# Side-chain edits in a minibinder against a bacterial DUF5615 protein

The site on this bacterial DUF5615 domain-containing protein poses a mixed chemical problem. Its helices present hydrophobic side chains bordered by charged ones, and an adjoining loop offers polar side chains and backbone groups. A binder has to cover the nonpolar surface while accommodating polar groups that would otherwise interact with water.

Target sequence: MKLYLDDDIAAVALVQALRQAGHDVRTPAEAGLAGVKDPVHFRQAIRESRSLLSRNYDDFNKLHDLVDEAQGRHFGVLVVRYDNPKKRRMKSHDIVRALRKLEAAGATITDAYIVLNHWQ

Starting design, a helical minibinder of 90 residues: SPLRRFIRMLQRKNAVLERLVEDGTPEAFARELAKSLDDMERTIAHKLHGEAKLQGELLKEIFIANIEHLASSKPAHAAAFREVMRRRAQ

Here is the predicted structure of the unmutated complex.
């Protein structure tokens, strides 16, 4: 997949794991956008024809809804939730596996808002 | 809210431009596209603030991509789209 990671999920270990799995990964640092707000990250992902990967599920759910209301299109929003203390947190290899399951299932990624935790 | 009014403006302009791709001349399409971008830029600059301004800039980018896609079905409209964007990049 062509992925854009936001600042909060662009850890070196995850970036390396995604690239080793064959994904085309862009980070905010590589785009010169480290520390910018979520709408700027989403805009950049769309400019580069990339699915956005984030841990900020509430913020990107709201942005997804705004884009949908404006009849807009995007290349997909993929979120990882870490805010439930009763659930095991996804590690880099769990994220890679979830993406593999998405691809194997032929899931529609364009214009979608997907919670990767549901694909473990 | 100013952002919701901005979204309704985008929806109206998208519908007009879609019709101009279907049933209008490339010249009419280009004039309306340029006017629409001017209206959106003015609204972003003067009516949207803080996070709403960043959201408006995102929605303008998405509008441009959508109109590019609509125009891509007709070579003369696609050329008109590219000319409008070229002039504005100067």
């Amino acid at each position: 997949m062509k992925l854009y990671l936001d600042d909060d999920i662009a850890a070196v270990a995850l970036v390396q794991a995604l690239r080793q799995a064959g994904h085309d990964v862009r980070t905010p640092a590589e785009a010169g956008l480290a520390g910018v707000k979520d709408p700027v990250h989403f805009r950049q992902a769309i400019r580069e024809s990339r699915s956005l990967l984030s841990r900020n599920y509430d913020d990107f759910n709201k942005l997804h809804d705004l884009v949908d209301e404006a009849q807009g299109r995007h290349f997909g929003v993929l979120v990882v939730r870490y805010d439930n203390p009763k659930k095991r947190r996804m590690k880099s290899h769990d994220i890679v596996r979830a993406l593999r399951k998405l691809e194997a299932a032929g899931a529609t990624i364009t214009d979608a808002y997907i919670v990767l935790n549901h694909w473990q | 809210s100013p952002l919701r009014r901005f979204i309704r403006m985008l929806q109206r302009k998208n519908a007009v431009l879609e019709r101009l791709v279907e049933d209008g001349t490339p010249e009419a399409f280009a004039r309306e596209l340029a006017k629409s971008l001017d209206d959106m830029e003015r609204t972003i600059a003067h009516k949207l603030h803080g996070e709403a301004k960043l959201q408006g800039e995102l929605l303008k980018e998405i509008f441009i991509a959508n109109i590019e896609h609509l125009a891509s079905s007709k070579p003369a409209h696609a050329a008109a789209f590219r000319e409008v964007m070229r002039r504005r990049a100067q």

The effect of each edit is inferred from modelling, so structures and outcomes alike are computed, not measured. Each variant is built on and compared with the best design so far, called the template.

## 1. R4V

Arg4, in the binder's first helix, forms a salt bridge with target Glu69. Replacing it with valine leaves predicted binding about the same, and the template is kept. Val4 makes no steady contact with the target, which suggests that the salt bridge contributes little.

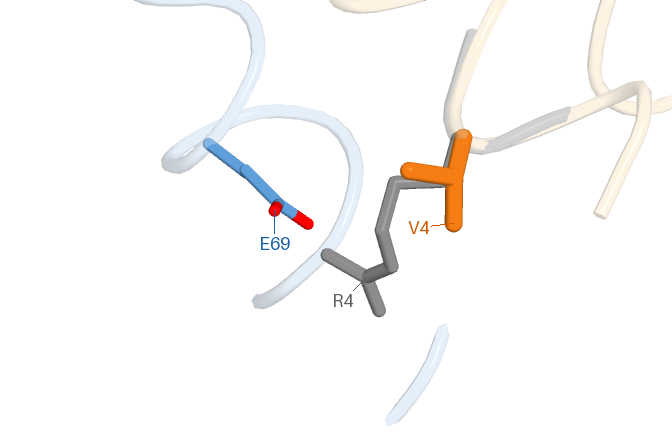
R4V beside target Glu69, with the old side chain in gray, the new one in orange and the target in blue. Only one of the repeated predictions is pictured each time, with dashes for its possible hydrogen bonds; the discussion ignores those that don't recur across predictions.

## 2. I7Y

Binder Ile7, which rests against target Glu69, becomes tyrosine. The variant underperforms in silico and is set aside. Tyr7 touches target Glu69 and Ala70 and hydrogen-bonds to the Glu69 backbone. However, binder Gln11 loses its own bond to that backbone, Arg4 loses its salt bridge, and Leu3 leaves target Leu66. The large ring probably makes its contacts at its neighbours' expense.

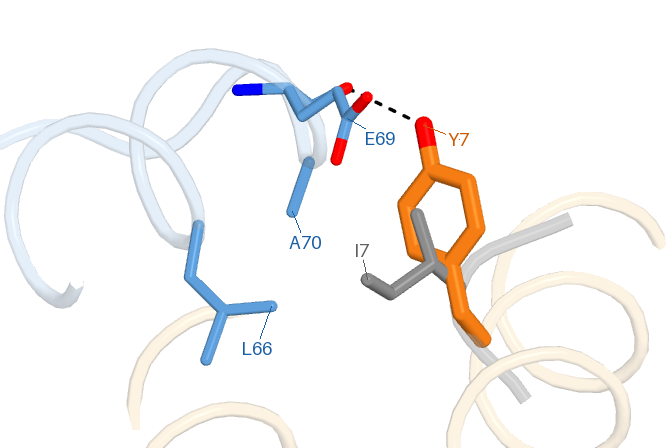
I7Y with target Leu66, Glu69 and Ala70.

## 3. L59F and E61D

Both edits fall in the binder's third helix, where Leu59 lies against target Leu66 and Val67, and Glu61 contacts target Arg43 and Arg47, forming a salt bridge with the latter. The result is a large predicted loss, and neither edit is kept.

Phe59 additionally reaches target Ala70, and Asp61 retains the salt bridge but no longer packs against Arg47. Among other shifts, binder Leu3 and Gln55 leave target Leu66, and binder Ile7 leaves target Glu69. The bulkier ring or the shorter acid may disturb how the helices sit, but their effects cannot be separated.

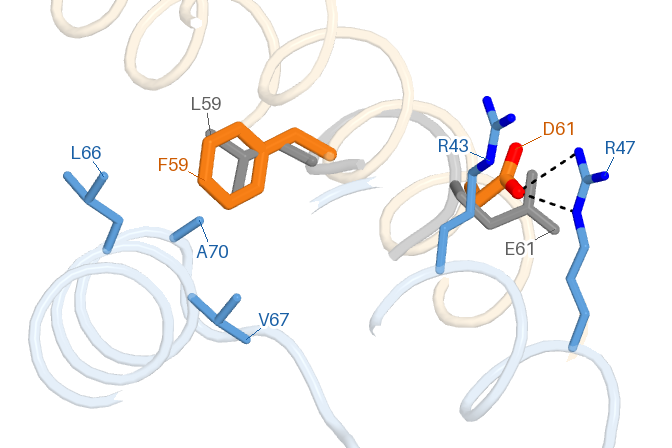
L59F and E61D with target Arg43, Arg47, Leu66, Val67 and Ala70.

## 4. Q11N

Gln11, in the binder's first helix, hydrogen-bonds to the backbone of target Glu69. Shortening it to asparagine brings a large predicted gain, and this variant becomes the template. Asn11 preserves the backbone bond and also settles against target Gln71. The shorter amide probably fits more closely where the target's helix gives way to the loop, and it has less flexibility to lose on binding.

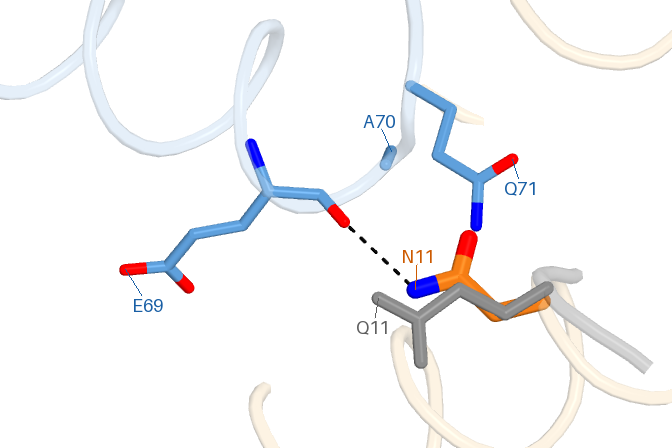
Q11N with target Glu69, Ala70 and Gln71.

## 5. N11M

Methionine replaces binder Asn11, which bonds to the target's Glu69 backbone and touches Gln71. This variant is a far poorer predicted binder, so asparagine stays. Met11 contacts target Ala70 and Gln71 but cannot donate a side-chain hydrogen bond. Binder Asn66 also loses its bond to the target's Gln71 backbone, and binder Leu59 parts from target Val67. Nonpolar contact appears to be no substitute for a compact amide here.

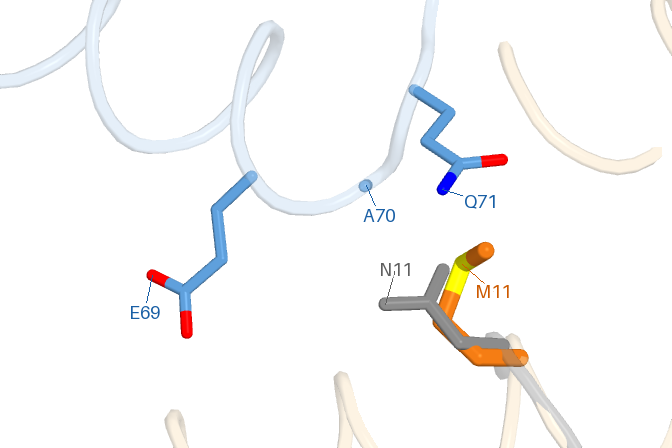
N11M with target Glu69, Ala70 and Gln71.

## 6. E51D

Glu51, in the binder's third helix, touches target Pro39 and is shortened to aspartate. The prediction is essentially unchanged, and the edit is not carried forward. Asp51 trades the proline contact for a salt bridge with target Lys37. These interactions may be of similar value, or both may be minor.

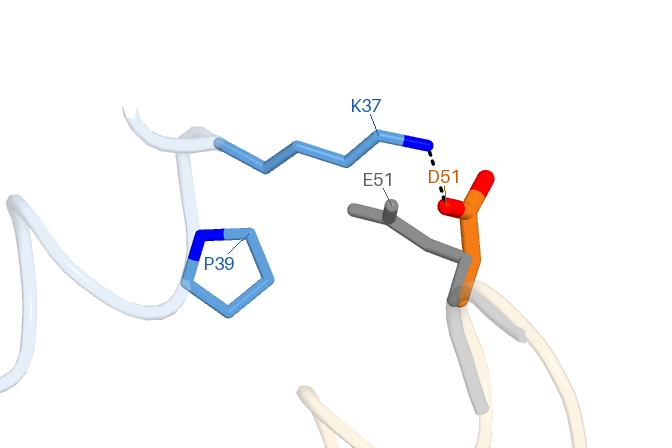
E51D with target Lys37 and Pro39.

## 7. R5E and R82E

Arg5 and Arg82, in the binder's first and fourth helices, have no steady target contact, and both become glutamate. The variant comes out level with the template, which is retained. Neither glutamate engages the target, which probably explains why reversing both charges matters so little.

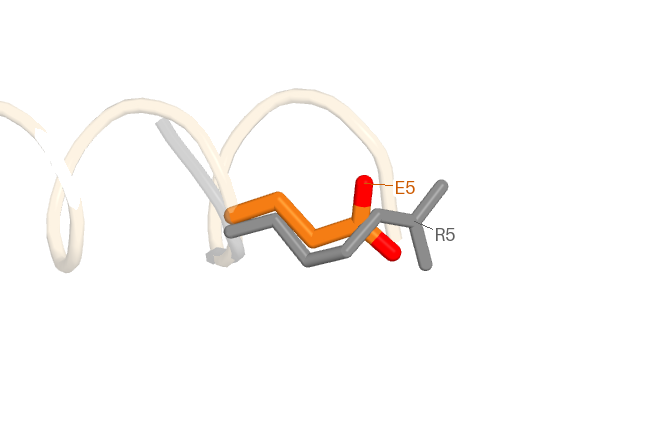
R5E, with no target residue close enough to be drawn.

## 8. I62A and H69R

In the binder's third helix, Ile62 touches target Val67 and Gly72, while His69 has no steady partner. With alanine and arginine in their places, the variant comes out ahead in the prediction and becomes the template.

Ala62 keeps those contacts, and its backbone now hydrogen-bonds to the backbone of target Arg73. Binder Arg69 lies against that same arginine despite their like charges. Elsewhere, binder Asn11, Leu54 and Leu58 gain contacts with target Ala70, Val40 and Pro39, respectively. A smaller residue at position 62 plausibly lets the helix approach more closely, but neither edit is tested alone, so the gain belongs to the pair.

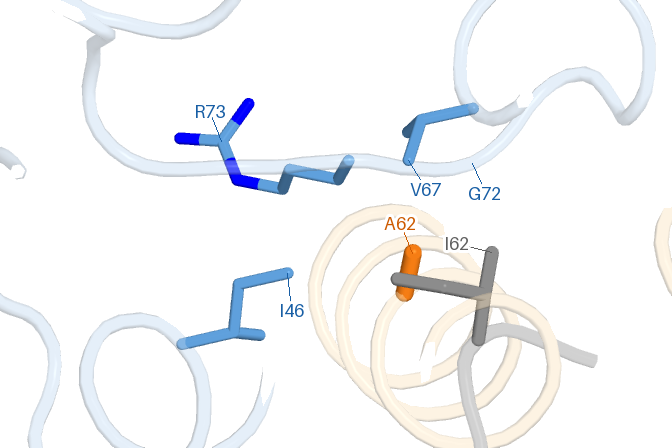
I62A with target Ile46, Val67, Gly72 and Arg73.

## 9. Q55E

Gln55, in the binder's third helix, sits against target Leu66. Changing it to glutamate gives neither a predicted gain nor a loss, and the template stands. Glu55 still meets Leu66 and also touches target Pro39. The similarly shaped side chain seems to pack adequately despite its charge.

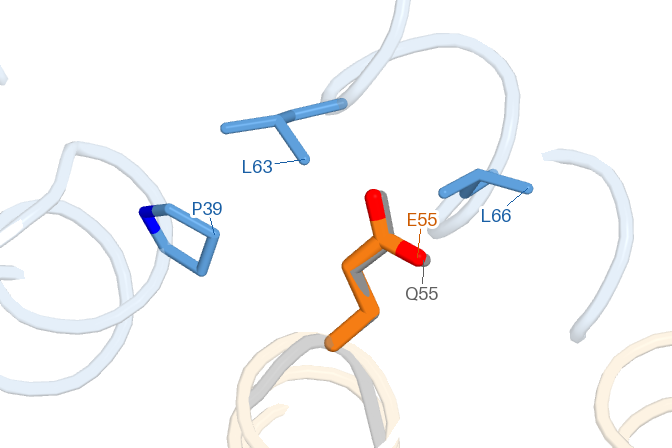
Q55E with target Pro39, Leu63 and Leu66.

## 10. A62M

Binder Ala62, which touches target Val67 and Gly72 and shares a backbone hydrogen bond with Arg73, becomes methionine. The variant comes out far behind in the prediction and is dropped.

Met62 spreads across target Phe42, Ile46, Val67, Gly72, Arg73 and His74, but the backbone bond disappears. Binder Asn11, Leu58 and Leu59 also lose their packing against target Gln71, Val67 and Leu66, respectively. The long side chain likely props the helix away from the target, adding local contact at a cost to the wider interface.

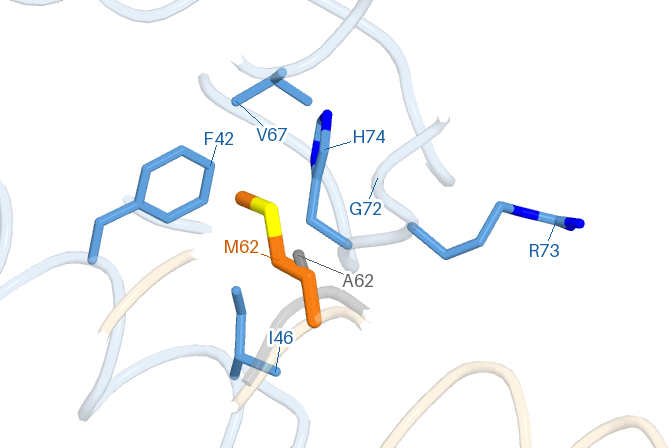
A62M with target Phe42, Ile46, Val67, Gly72, Arg73 and His74.

## 11. R4Q and Q55E

Glutamine replaces binder Arg4, the salt-bridge partner of target Glu69, and glutamate replaces binder Gln55, which touches target Leu66. The pair performs about as well as the template in silico and is not adopted. Gln4 only grazes Glu69, while Glu55 maintains the leucine contact. This agrees with the tolerance seen earlier at each position.

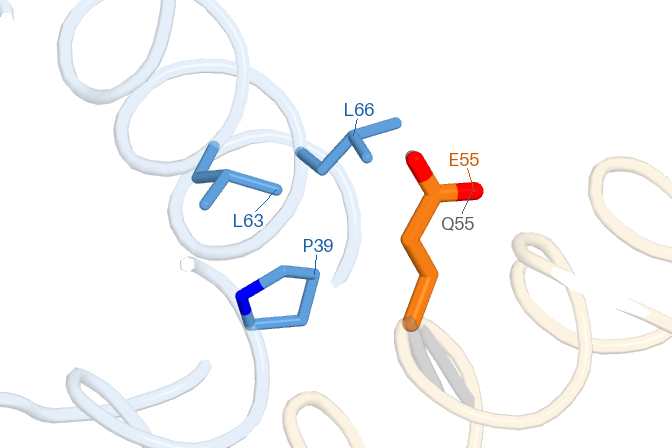
Q55E with target Pro39, Leu63 and Leu66.

## 12. R4Q and L54D

Binder Arg4, paired with target Glu69, again becomes glutamine, while aspartate replaces Leu54, a third-helix residue lying across target Lys37, Pro39 and Val40. Predicted binding holds steady, and the template is unchanged. Gln4 scarcely reaches Glu69, and Asp54 keeps only the proline contact. Burying an acid is usually costly, so position 54 may remain partly exposed to water.

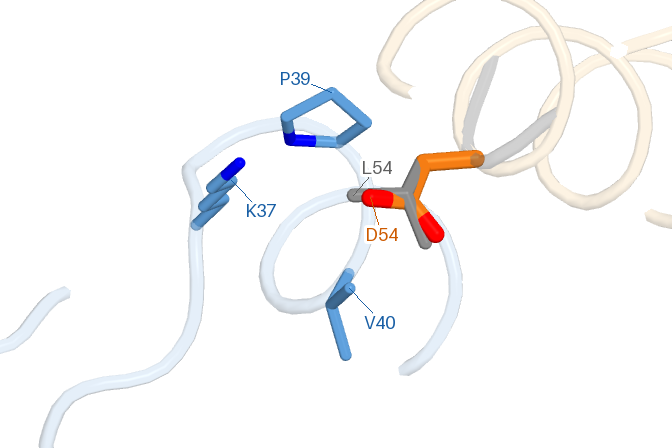
L54D with target Lys37, Pro39 and Val40.

## 13. A65Q

Ala65, in the binder's third helix, touches target Arg73 and is lengthened to glutamine. The variant is a comparable predicted binder, so alanine remains. Gln65 extends to target Ile46 and Phe75 as well, and binder Asn66 picks up a contact with Arg73. The contacts do not explain why this extra packing brings no benefit.

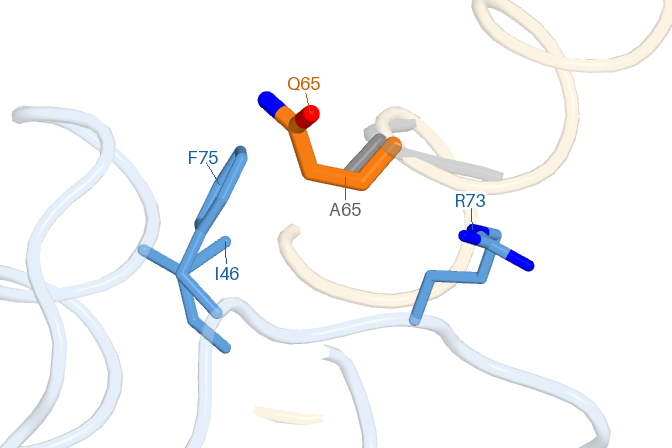
A65Q with target Ile46, Arg73 and Phe75.

## 14. P2S and A65F

Serine replaces Pro2, which sits at the start of the binder's first helix without a steady target contact, and phenylalanine replaces binder Ala65 beside target Arg73. The prediction shows little difference, and neither edit is kept. Ser2 remains unengaged, Phe65 meets target Ile46, Arg73, His74 and Phe75, and binder Asn66 again touches Arg73. Position 65 apparently has room for bulk without needing it.

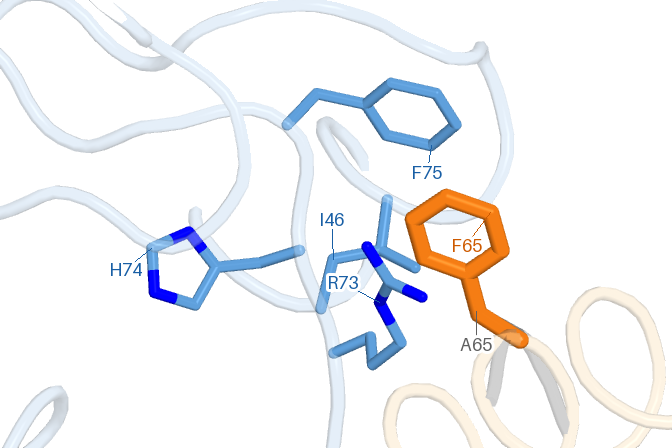
A65F with target Ile46, Arg73, His74 and Phe75.

## 15. E57R

Glu57, in the binder's third helix, forms a salt bridge with target Arg43 in the starting design but only brushes it in the template. An arginine here comes out about even in the prediction and is not retained. Arg57 has equally marginal contact with Arg43, probably too little for the sign of the charge to matter.

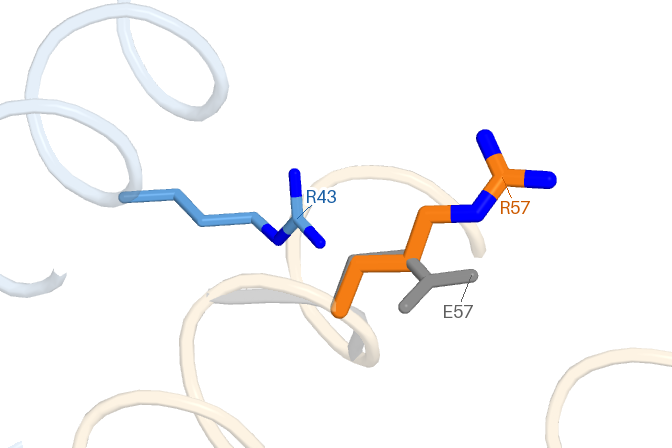
E57R with target Arg43.

## 16. R4N

Asparagine takes the place of binder Arg4, which pairs with target Glu69. The variant roughly matches the template in silico, so arginine stays. Asn4 has no lasting target contact. As with valine and glutamine, losing the ion pair costs little, perhaps because water competes effectively for both charges.

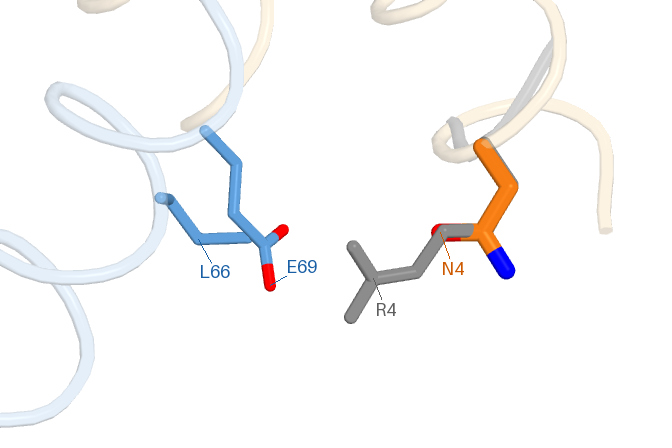
R4N with target Leu66 and Glu69.

## 17. Q55I

Binder Gln55, next to target Leu66, becomes isoleucine. There is no clear predicted gain or loss, and the template is kept. Ile55 contacts target Pro39, Leu63 and Leu66, while binder Leu3 loses touch with Leu66. These changes may offset each other, although the similar result with glutamate suggests that the position is simply permissive.

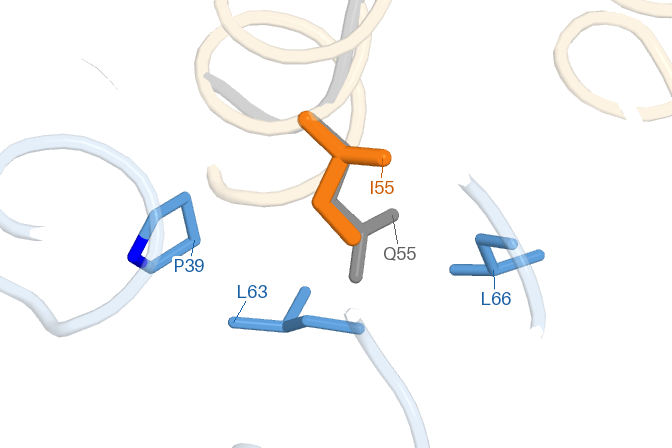
Q55I with target Pro39, Leu63 and Leu66.

## The best design and what the target favors

Variant 8 ranks best overall. It carries Q11N, I62A and H69R, is a far better predicted binder than the starting design, and has a confidently modelled interface.

Final sequence: SPLRRFIRMLNRKNAVLERLVEDGTPEAFARELAKSLDDMERTIAHKLHGEAKLQGELLKEAFIANIERLASSKPAHAAAFREVMRRRAQ

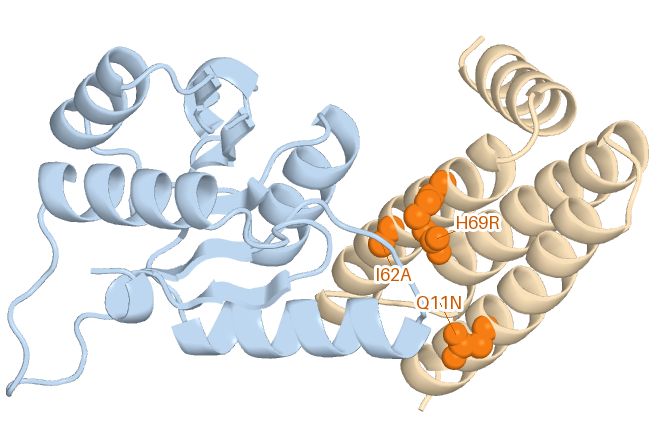
The whole final complex, with the target in pale blue, the binder in pale orange and the side chains that differ from the start as orange spheres.

In the modelled complex, the binder's third helix supplies the hydrophobic centre. Leu58 lies on target Pro39, Phe42, Arg43, Leu63 and Val67, and Leu59 covers target Leu66, Val67 and Ala70. Beside them, binder Glu61 forms a salt bridge with target Arg43. At the loop, binder Asn11, Asn14 and Asn66 all hydrogen-bond to target Gln71. Leu58, Asn14 and Asn66 are never edited, so their roles are inferred from contacts alone.

The predictions favor a close fit to the target's backbone from Glu69 to Arg73. On the binder, that means a short hydrogen-bonding amide at position 11 and a small residue at 62, where alanine is favored in combination with Arg69. They also support keeping Ile7, and Leu59 together with Glu61. Binder positions 4, 51, 54, 55, 57 and 65 tolerate the replacements tried, as do the noncontacting positions 2, 5 and 82. The changes to avoid are methionine at 11 or 62, tyrosine at 7, and the L59F and E61D pair, each of which adds local contact in the model while disrupting contacts elsewhere in the interface.